A minibinder for a winged helix-turn-helix regulator

The starting design is an 87-residue minibinder that sets its first two helices against a winged helix-turn-helix transcriptional regulator from Cryptosporangium. All structures and binding effects here are model predictions, and experiments might show something different.

Target: MLSETPDEDACAQVLGVISRIGNKWTMLVLGRLRTGPRHFGELRRSVTGISHRMLTLTLRDLEADGFVTRRADPPHVKYALTERGVRMLDSVLALAAIAIDKK

Starting binder: SNLSQENKKKIKGMLDDKMGLFNEENPDLGDKVDKKLSEALEQVSGGPETVVIFLVDDDGQKYKLTVELTFDKNGKVKKVDYKLEKQ

This is the structural model for those sequences.
């Protein structure tokens, strides 16, 4: 086991992804984009309790990781899932299903 | 305040929608608006009203946000307009 390192690299990559999605705001924002593109105000309204600052930080991180695209279309800014974002959302939903079944 | 929580939520949502780009570009100011609007809505009695909010960003730039509220006969918010002016 300790004589090889591929499991350590894979664990680090997985942990990185988990760290990025281990925020409840990230999971909720991804879920709200499941049904189609949303502009900033719609997302803010649909994710109860999220501040403008937290939503901006969440969307910026999701965009930087390639899960969401941003398009400025004045007077709005629209966000949509990328193909990678759809796969991430599917993984989040699978984790949620496991959590519900254990309880 | 005579405003229901549903009315307050709707007013905030309608303003958020109209100010979307500003709030995305200026999230800390957007949060100040949210707080000050919540406070101001406690004083609104349900007739046509103007709410004025003064803001200062981190660079010292001042803004005057004017929010116009119109209600229908049942007391539900009908219209939210705004004007944002640099001071």
């Amino acid at each position: 086991m300790l004589s090889e390192t591929p499991d350590e690299d894979a664990c680090a990559q997985v942990l990185g992804v988990i760290s990025r999605i281990g925020n409840k705001w990230t999971m909720l924002v991804l879920g709200r984009l499941r049904t189609g593109p949303r502009h900033f105000g719609e997302l803010r309204r649909s994710v109860t309790g999220i501040s403008h600052r937290m939503l901006t930080l969440t969307l910026r991180d999701l965009e930087a990781d390639g899960f969401v695209t941003r398009r400025a279309d004045p007077p709005h800014v629209k966000y949509a899932l990328t193909e990678r974002g759809v796969r991430m959302l599917d993984s989040v939903l699978a984790l949620a299903a496991i959590a519900i079944d254990k309880k | 305040s005579n405003l229901s929580q549903e009315n307050k939520k709707k007013i905030k949502g309608m303003l958020d929608d109209k100010m979307g780009l500003f709030n995305e570009e200026n999230p800390d100011l957007g949060d100040k608006v949210d707080k000050k609007l919540s406070e101001a809505l406690e004083q609104v009695s349900g007739g046509p009203e103007t709410v004025v909010i003064f803001l200062v960003d981190d660079d010292g730039q001042k803004y005057k946000l004017t929010v116009e509220l119109t209600f229908d006969k049942n007391g539900k918010v009908k219209k939210v307009d705004y004007k944002l002016e640099k001071q």

From the binder's first helix, D16, D17 and E24 form salt bridges with the target's R44, R45 and R70 respectively, while N23 lies against the target's F40 and H52. From the second helix, P27 rests on the target's H52, R53 and T56, D28 pairs with its R53, D31 hydrogen bonds to its H52 and R53, and D34 pairs with its R44. Each new design is made by mutating the best binder so far, the incumbent, and is compared with it.

What happens with D17I/L21K/P27Q?

Prediction: The design ranks far worse, and the model cannot place it reliably. The binder gives up the charge that pairs D17 with the target's R45, gains a positive charge near the target's V77, and loses the proline resting on H52, R53 and T56. Any of these could be responsible.

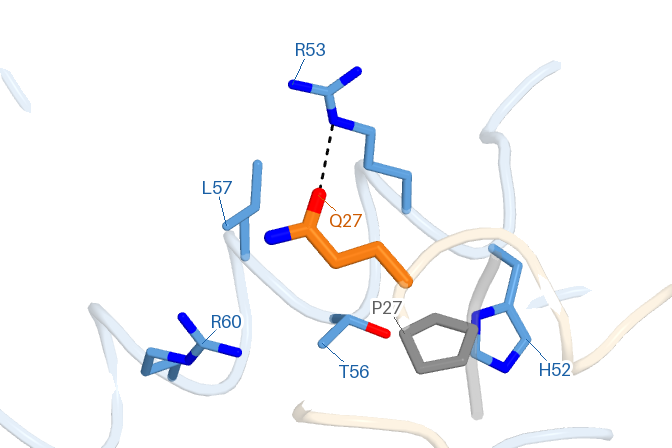
P27Q near the target's H52, R53 and T56, with the old side chain gray, the new one orange and target residues blue. The close-ups each come from a single predicted structure, whose polar contacts are dashed; the text goes by what most predictions agree on, which may be fewer bonds.

How does G13D/N23F/P27E compare?

Prediction: It ranks worse, with no dependable binding mode. The binder's G13 only grazes the target's R45, but N23 hydrogen bonds to the target's H52, which a phenylalanine side chain cannot do. Proline 27 is replaced as well, so the effects cannot be separated.

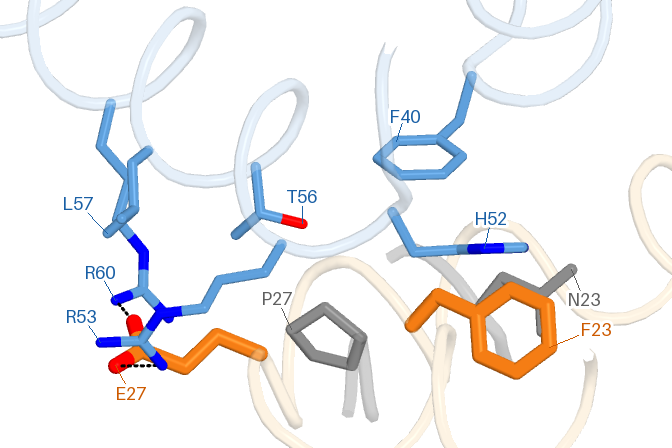
P27E and N23F with the target's F40, H52, R53 and T56.

What do we expect from D17H/L21I/E24K?

Prediction: The combination is predicted to be severely damaging, and its placement is uncertain. The binder's E24 pairs with the target's R70 and hydrogen bonds to Y79, so a lysine there may be repelled. D17H also removes the negative charge facing the target's R45, while L21I reshapes a marginal contact.

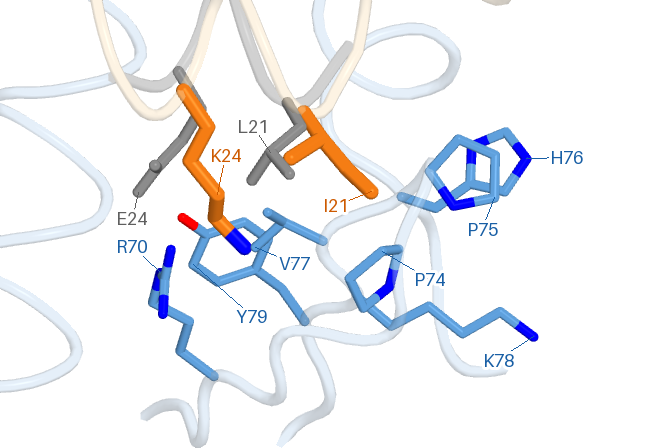
E24K and L21I laid onto the incumbent's pose, near the target's R70, P75, V77 and Y79.

And G13R/E24K/D28S?

Prediction: Predicted affinity is much lower, and no convincing complex emerges. All three mutations make the binder more positive, at sites facing the target's R45, R70 and R53 respectively. Electrostatic mismatch is a reasonable inference, though no single mutation can be blamed.

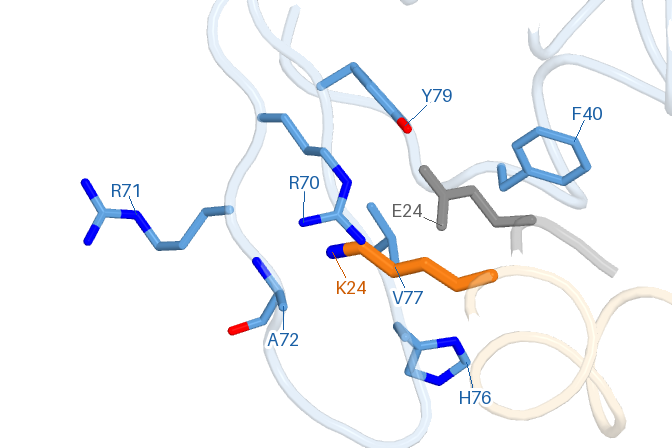
E24K laid onto the incumbent's pose, among the target's F40, R70, V77 and Y79.

What does P27L do by itself?

Prediction: This design ranks far worse and has no reliable docking position. Leucine is still nonpolar, so that property alone seems insufficient. The binder's proline may matter because its compact ring fits against the target's H52, R53 and T56, or because it shapes the start of the second helix.

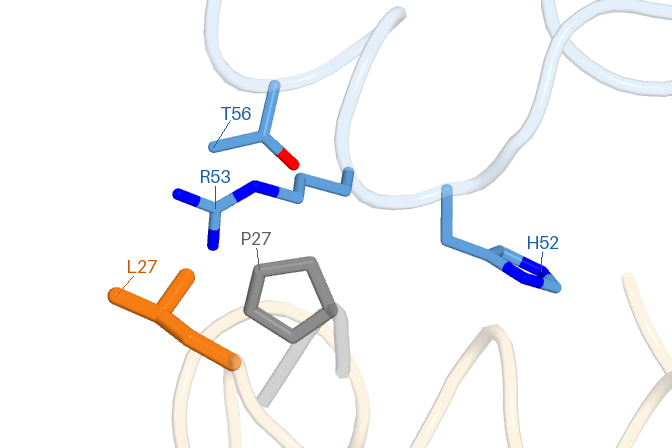
P27L laid onto the incumbent's pose, beside the target's H52, R53 and T56.

What is the effect of D31E?

Prediction: The mutation is predicted to be very damaging, leaving the binding mode unresolved. The binder's D31 hydrogen bonds to the backbone of the target's H52 and R53 and to the H52 side chain. Backbone groups have little freedom to adjust, so a carboxylate held one carbon farther out probably misses them.

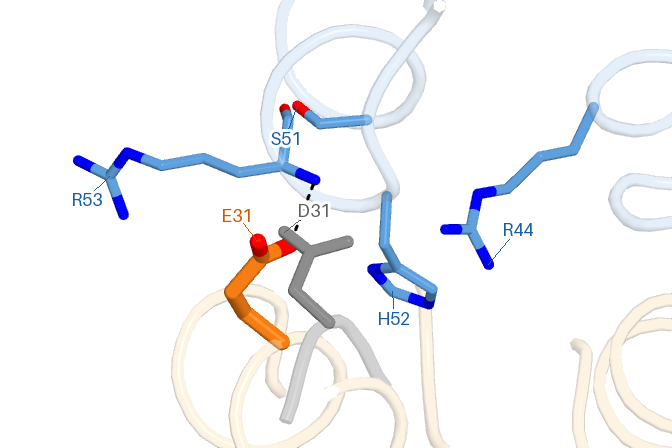
D31E beside the target's S51, H52 and R53.

What about the same substitution in the first helix, D16E?

Prediction: The design ranks better and becomes the incumbent. The binder's D16 pairs with the target's R44 and hydrogen bonds to H52. Glutamate keeps these interactions, adds a salt bridge to R45 and lies against G41 and R44. Its reach seems to suit these long, flexible arginines, even though the binder's N23 loses its hydrogen bond to H52.

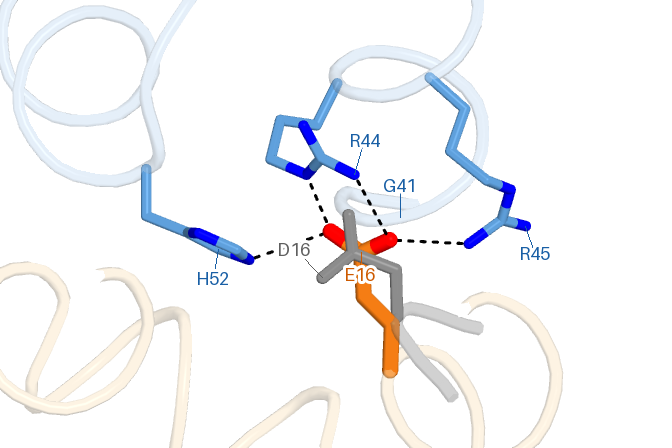
D16E with the target's G41, R44, R45 and H52.

With E16 in place, how does D34N fare?

Prediction: Predicted affinity is lower. In the incumbent, the binder's D34 forms a salt bridge with the target's R44 and a hydrogen bond with H52, whereas asparagine only brushes them. The two side chains are similar in shape, which suggests that the charge helps in this arrangement.

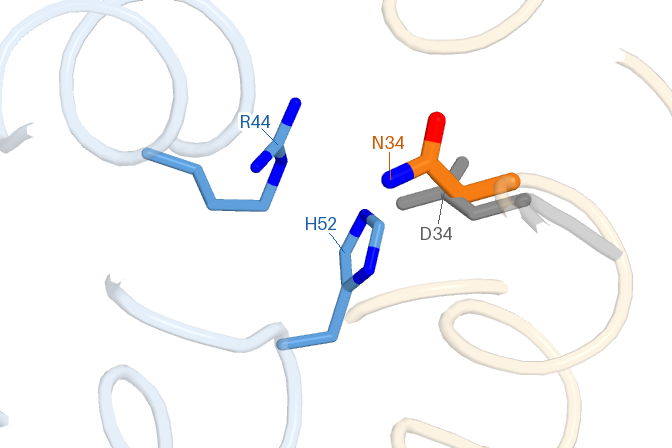
D34N near the target's R44 and H52.

Where does E16D/D17N/D34S land?

Prediction: It ranks far below the incumbent, without a trustworthy pose. The binder's position 16 returns to the shorter acid, while positions 17 and 34 lose the charges that pair with the target's R45 and R44. The starting design docks with D16, so the two neutral replacements probably contribute.

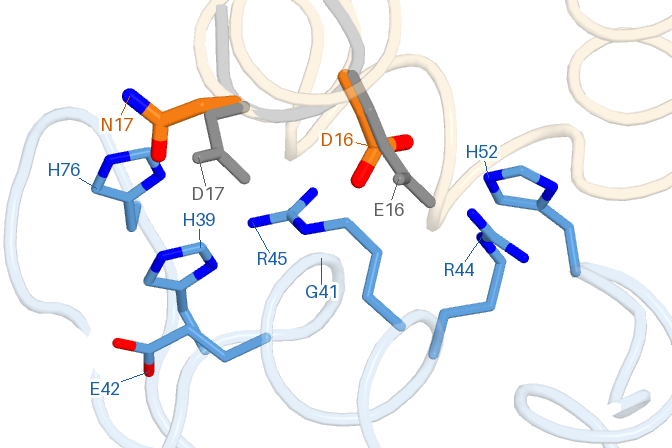
E16D and D17N laid onto the incumbent's pose, near the target's H39, R44, R45 and H52.

How should G13E/D28Q/D31S behave?

Prediction: Together they are predicted to be strongly damaging, and the model finds no settled complex. The binder's G13 now hydrogen bonds through its backbone to the target's R45, and a side chain might disturb that approach. D28Q and D31S also remove the acids that engage the target's R53 and H52. Their separate costs are unknown.

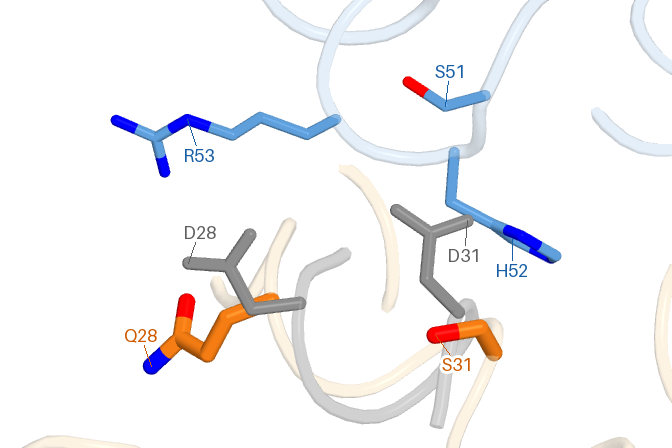
D31S and D28Q with the target's S51, H52 and R53.

What follows from N23D?

Prediction: Predicted affinity is far lower, with no well-defined pose. In the incumbent, the binder's N23 simply lies against the target's H52. Aspartate is about the same size, but its charge may be costly to shield from water here, or unwelcome among the binder's nearby acids.

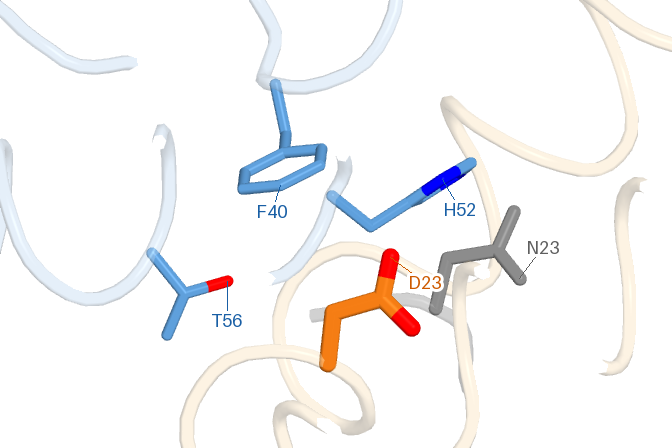
N23D near the target's F40, H52 and T56.

How does the interface respond to L21H?

Prediction: The design ranks worse. The incumbent's L21 rests against the target's V77, while histidine loses that contact and only skims P75. A polar ring appears to be a poorer match than leucine for this nonpolar patch.

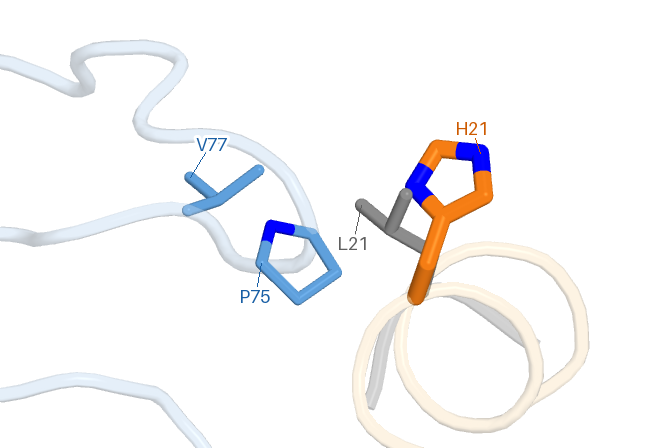
L21H beside the target's P75 and V77.

What would E16R do?

Prediction: It is predicted to be highly damaging, and the binder can no longer be placed with confidence. The binder's E16 pairs with the target's R44 and R45, and an arginine would plausibly repel both. That fits a position where aspartate is workable and glutamate ranks better.

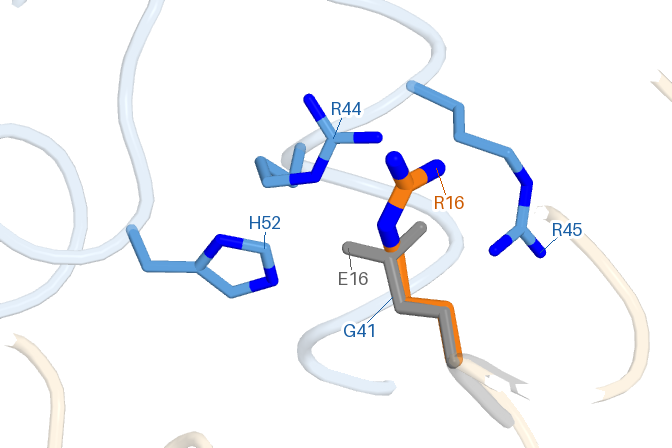
E16R laid onto the incumbent's pose, facing the target's G41, R44, R45 and H52.

What comes of N23L/G47P/E49K?

Prediction: This design ranks far better and takes over as the incumbent. The binder's L23 lies against the target's H52 as asparagine did, now with a nonpolar surface. Binder positions 47 and 49 sit in a loop with no persistent target contact before or after. Elsewhere, the binder's G20 and L21 gain main-chain hydrogen bonds with the target's P75, and L21 meets P74, while the binder's D34 loses its salt bridge to R44. Leucine may help seat the first helix, or the loop mutations may act through the fold. None is tested alone, so the credit belongs to the set.

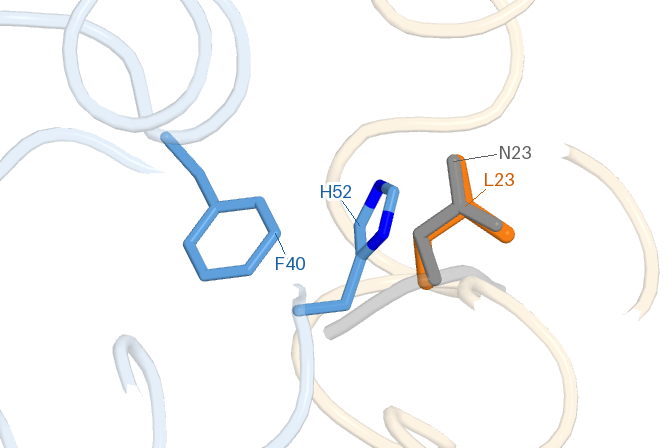
N23L with the target's F40 and H52.

On this background, what does E25Y do?

Prediction: The design ranks far worse. The incumbent's E25 forms a salt bridge with the target's R70, which tyrosine hardly reaches. The main-chain bonds from the binder's G20 and L21 to the target's P75 also disappear, along with the contact between L21 and P74. The charge pair may help hold this stretch of helix in position.

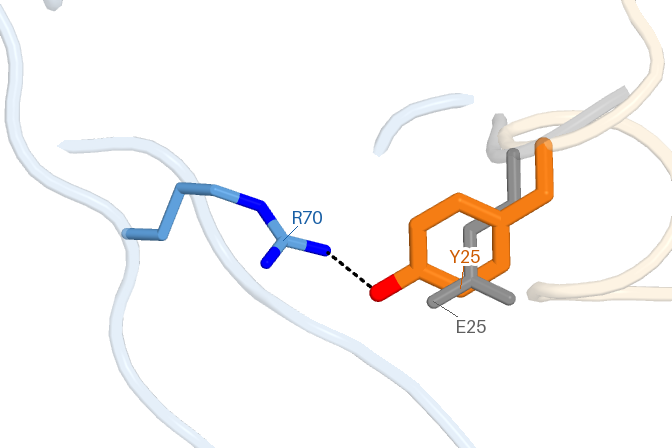
E25Y beside the target's R70.

And what of E24Q?

Prediction: Predicted affinity is much lower. The binder's E24 lies against the target's F40, V77 and Y79, pairs with R70, and hydrogen bonds to Y79 and, through its backbone, to T56. Glutamine retains only the F40 contact. The binder's G20, L21 and L23 also lose contacts with the target's P75, P74 and H52 respectively. Since glutamine is nearly the same shape, the charge appears to anchor the region.

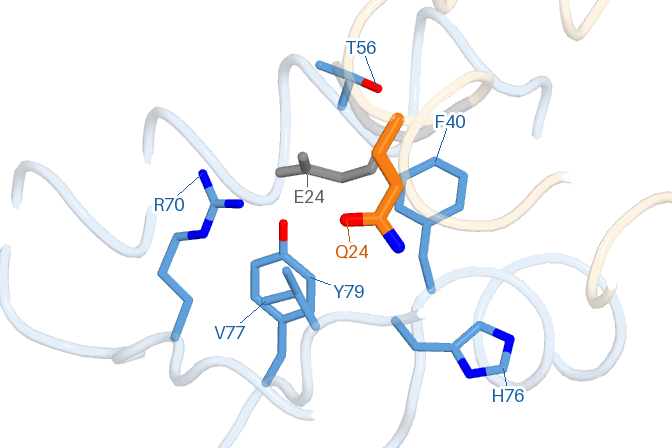
E24Q among the target's F40, T56, R70, V77 and Y79.

The best design overall carries D16E/N23L/G47P/E49K. It ranks far better than the starting design, and its interface is predicted with confidence.

Final binder: SNLSQENKKKIKGMLEDKMGLFLEENPDLGDKVDKKLSEALEQVSGPPKTVVIFLVDDDGQKYKLTVELTFDKNGKVKKVDYKLEKQ

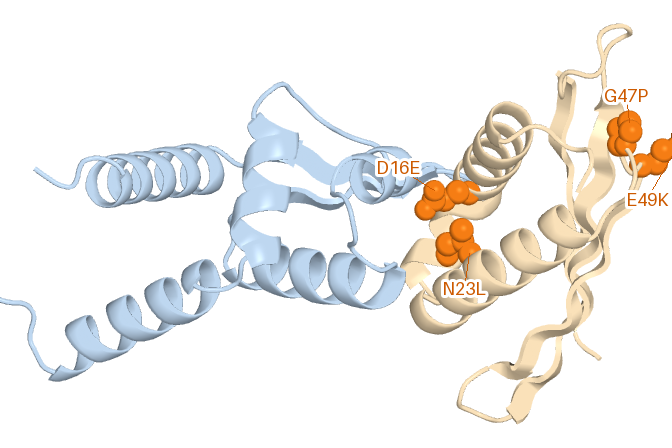
The whole final complex, with the target pale blue, the binder pale orange and side chains that differ from the start shown as orange spheres.

So what does this target want from a binder? The predictions favor acids placed precisely against its arginines: a glutamate at binder position 16 reaching the target's R44 and R45, and glutamates at 24 and 25 facing R70. At binder position 31 they favor the shorter aspartate, against the backbone of the target's H52 and R53. The binder's D17 and D28 also pair with arginines, although they are never mutated alone. Its D34 helps in an earlier arrangement but makes no steady contact in the final one.

Alongside the acids, the predictions favor nonpolar contacts: the binder's P27 on the target's H52, R53 and T56, and its L21 on A72, P74, P75 and V77, with the main chain of binder residues 20 and 21 bonded to P75. The best design also has L23 against the target's H52, though its benefit cannot be separated from that of the two loop mutations.

The predictions weigh against positive charges facing the target's arginines, neutralizing the binder's E24 or E25, lengthening its D31, and replacing its P27 or making L21 polar. They also weigh against aspartate at binder position 23, so even on this arginine-rich surface, added negative charge is not favored everywhere.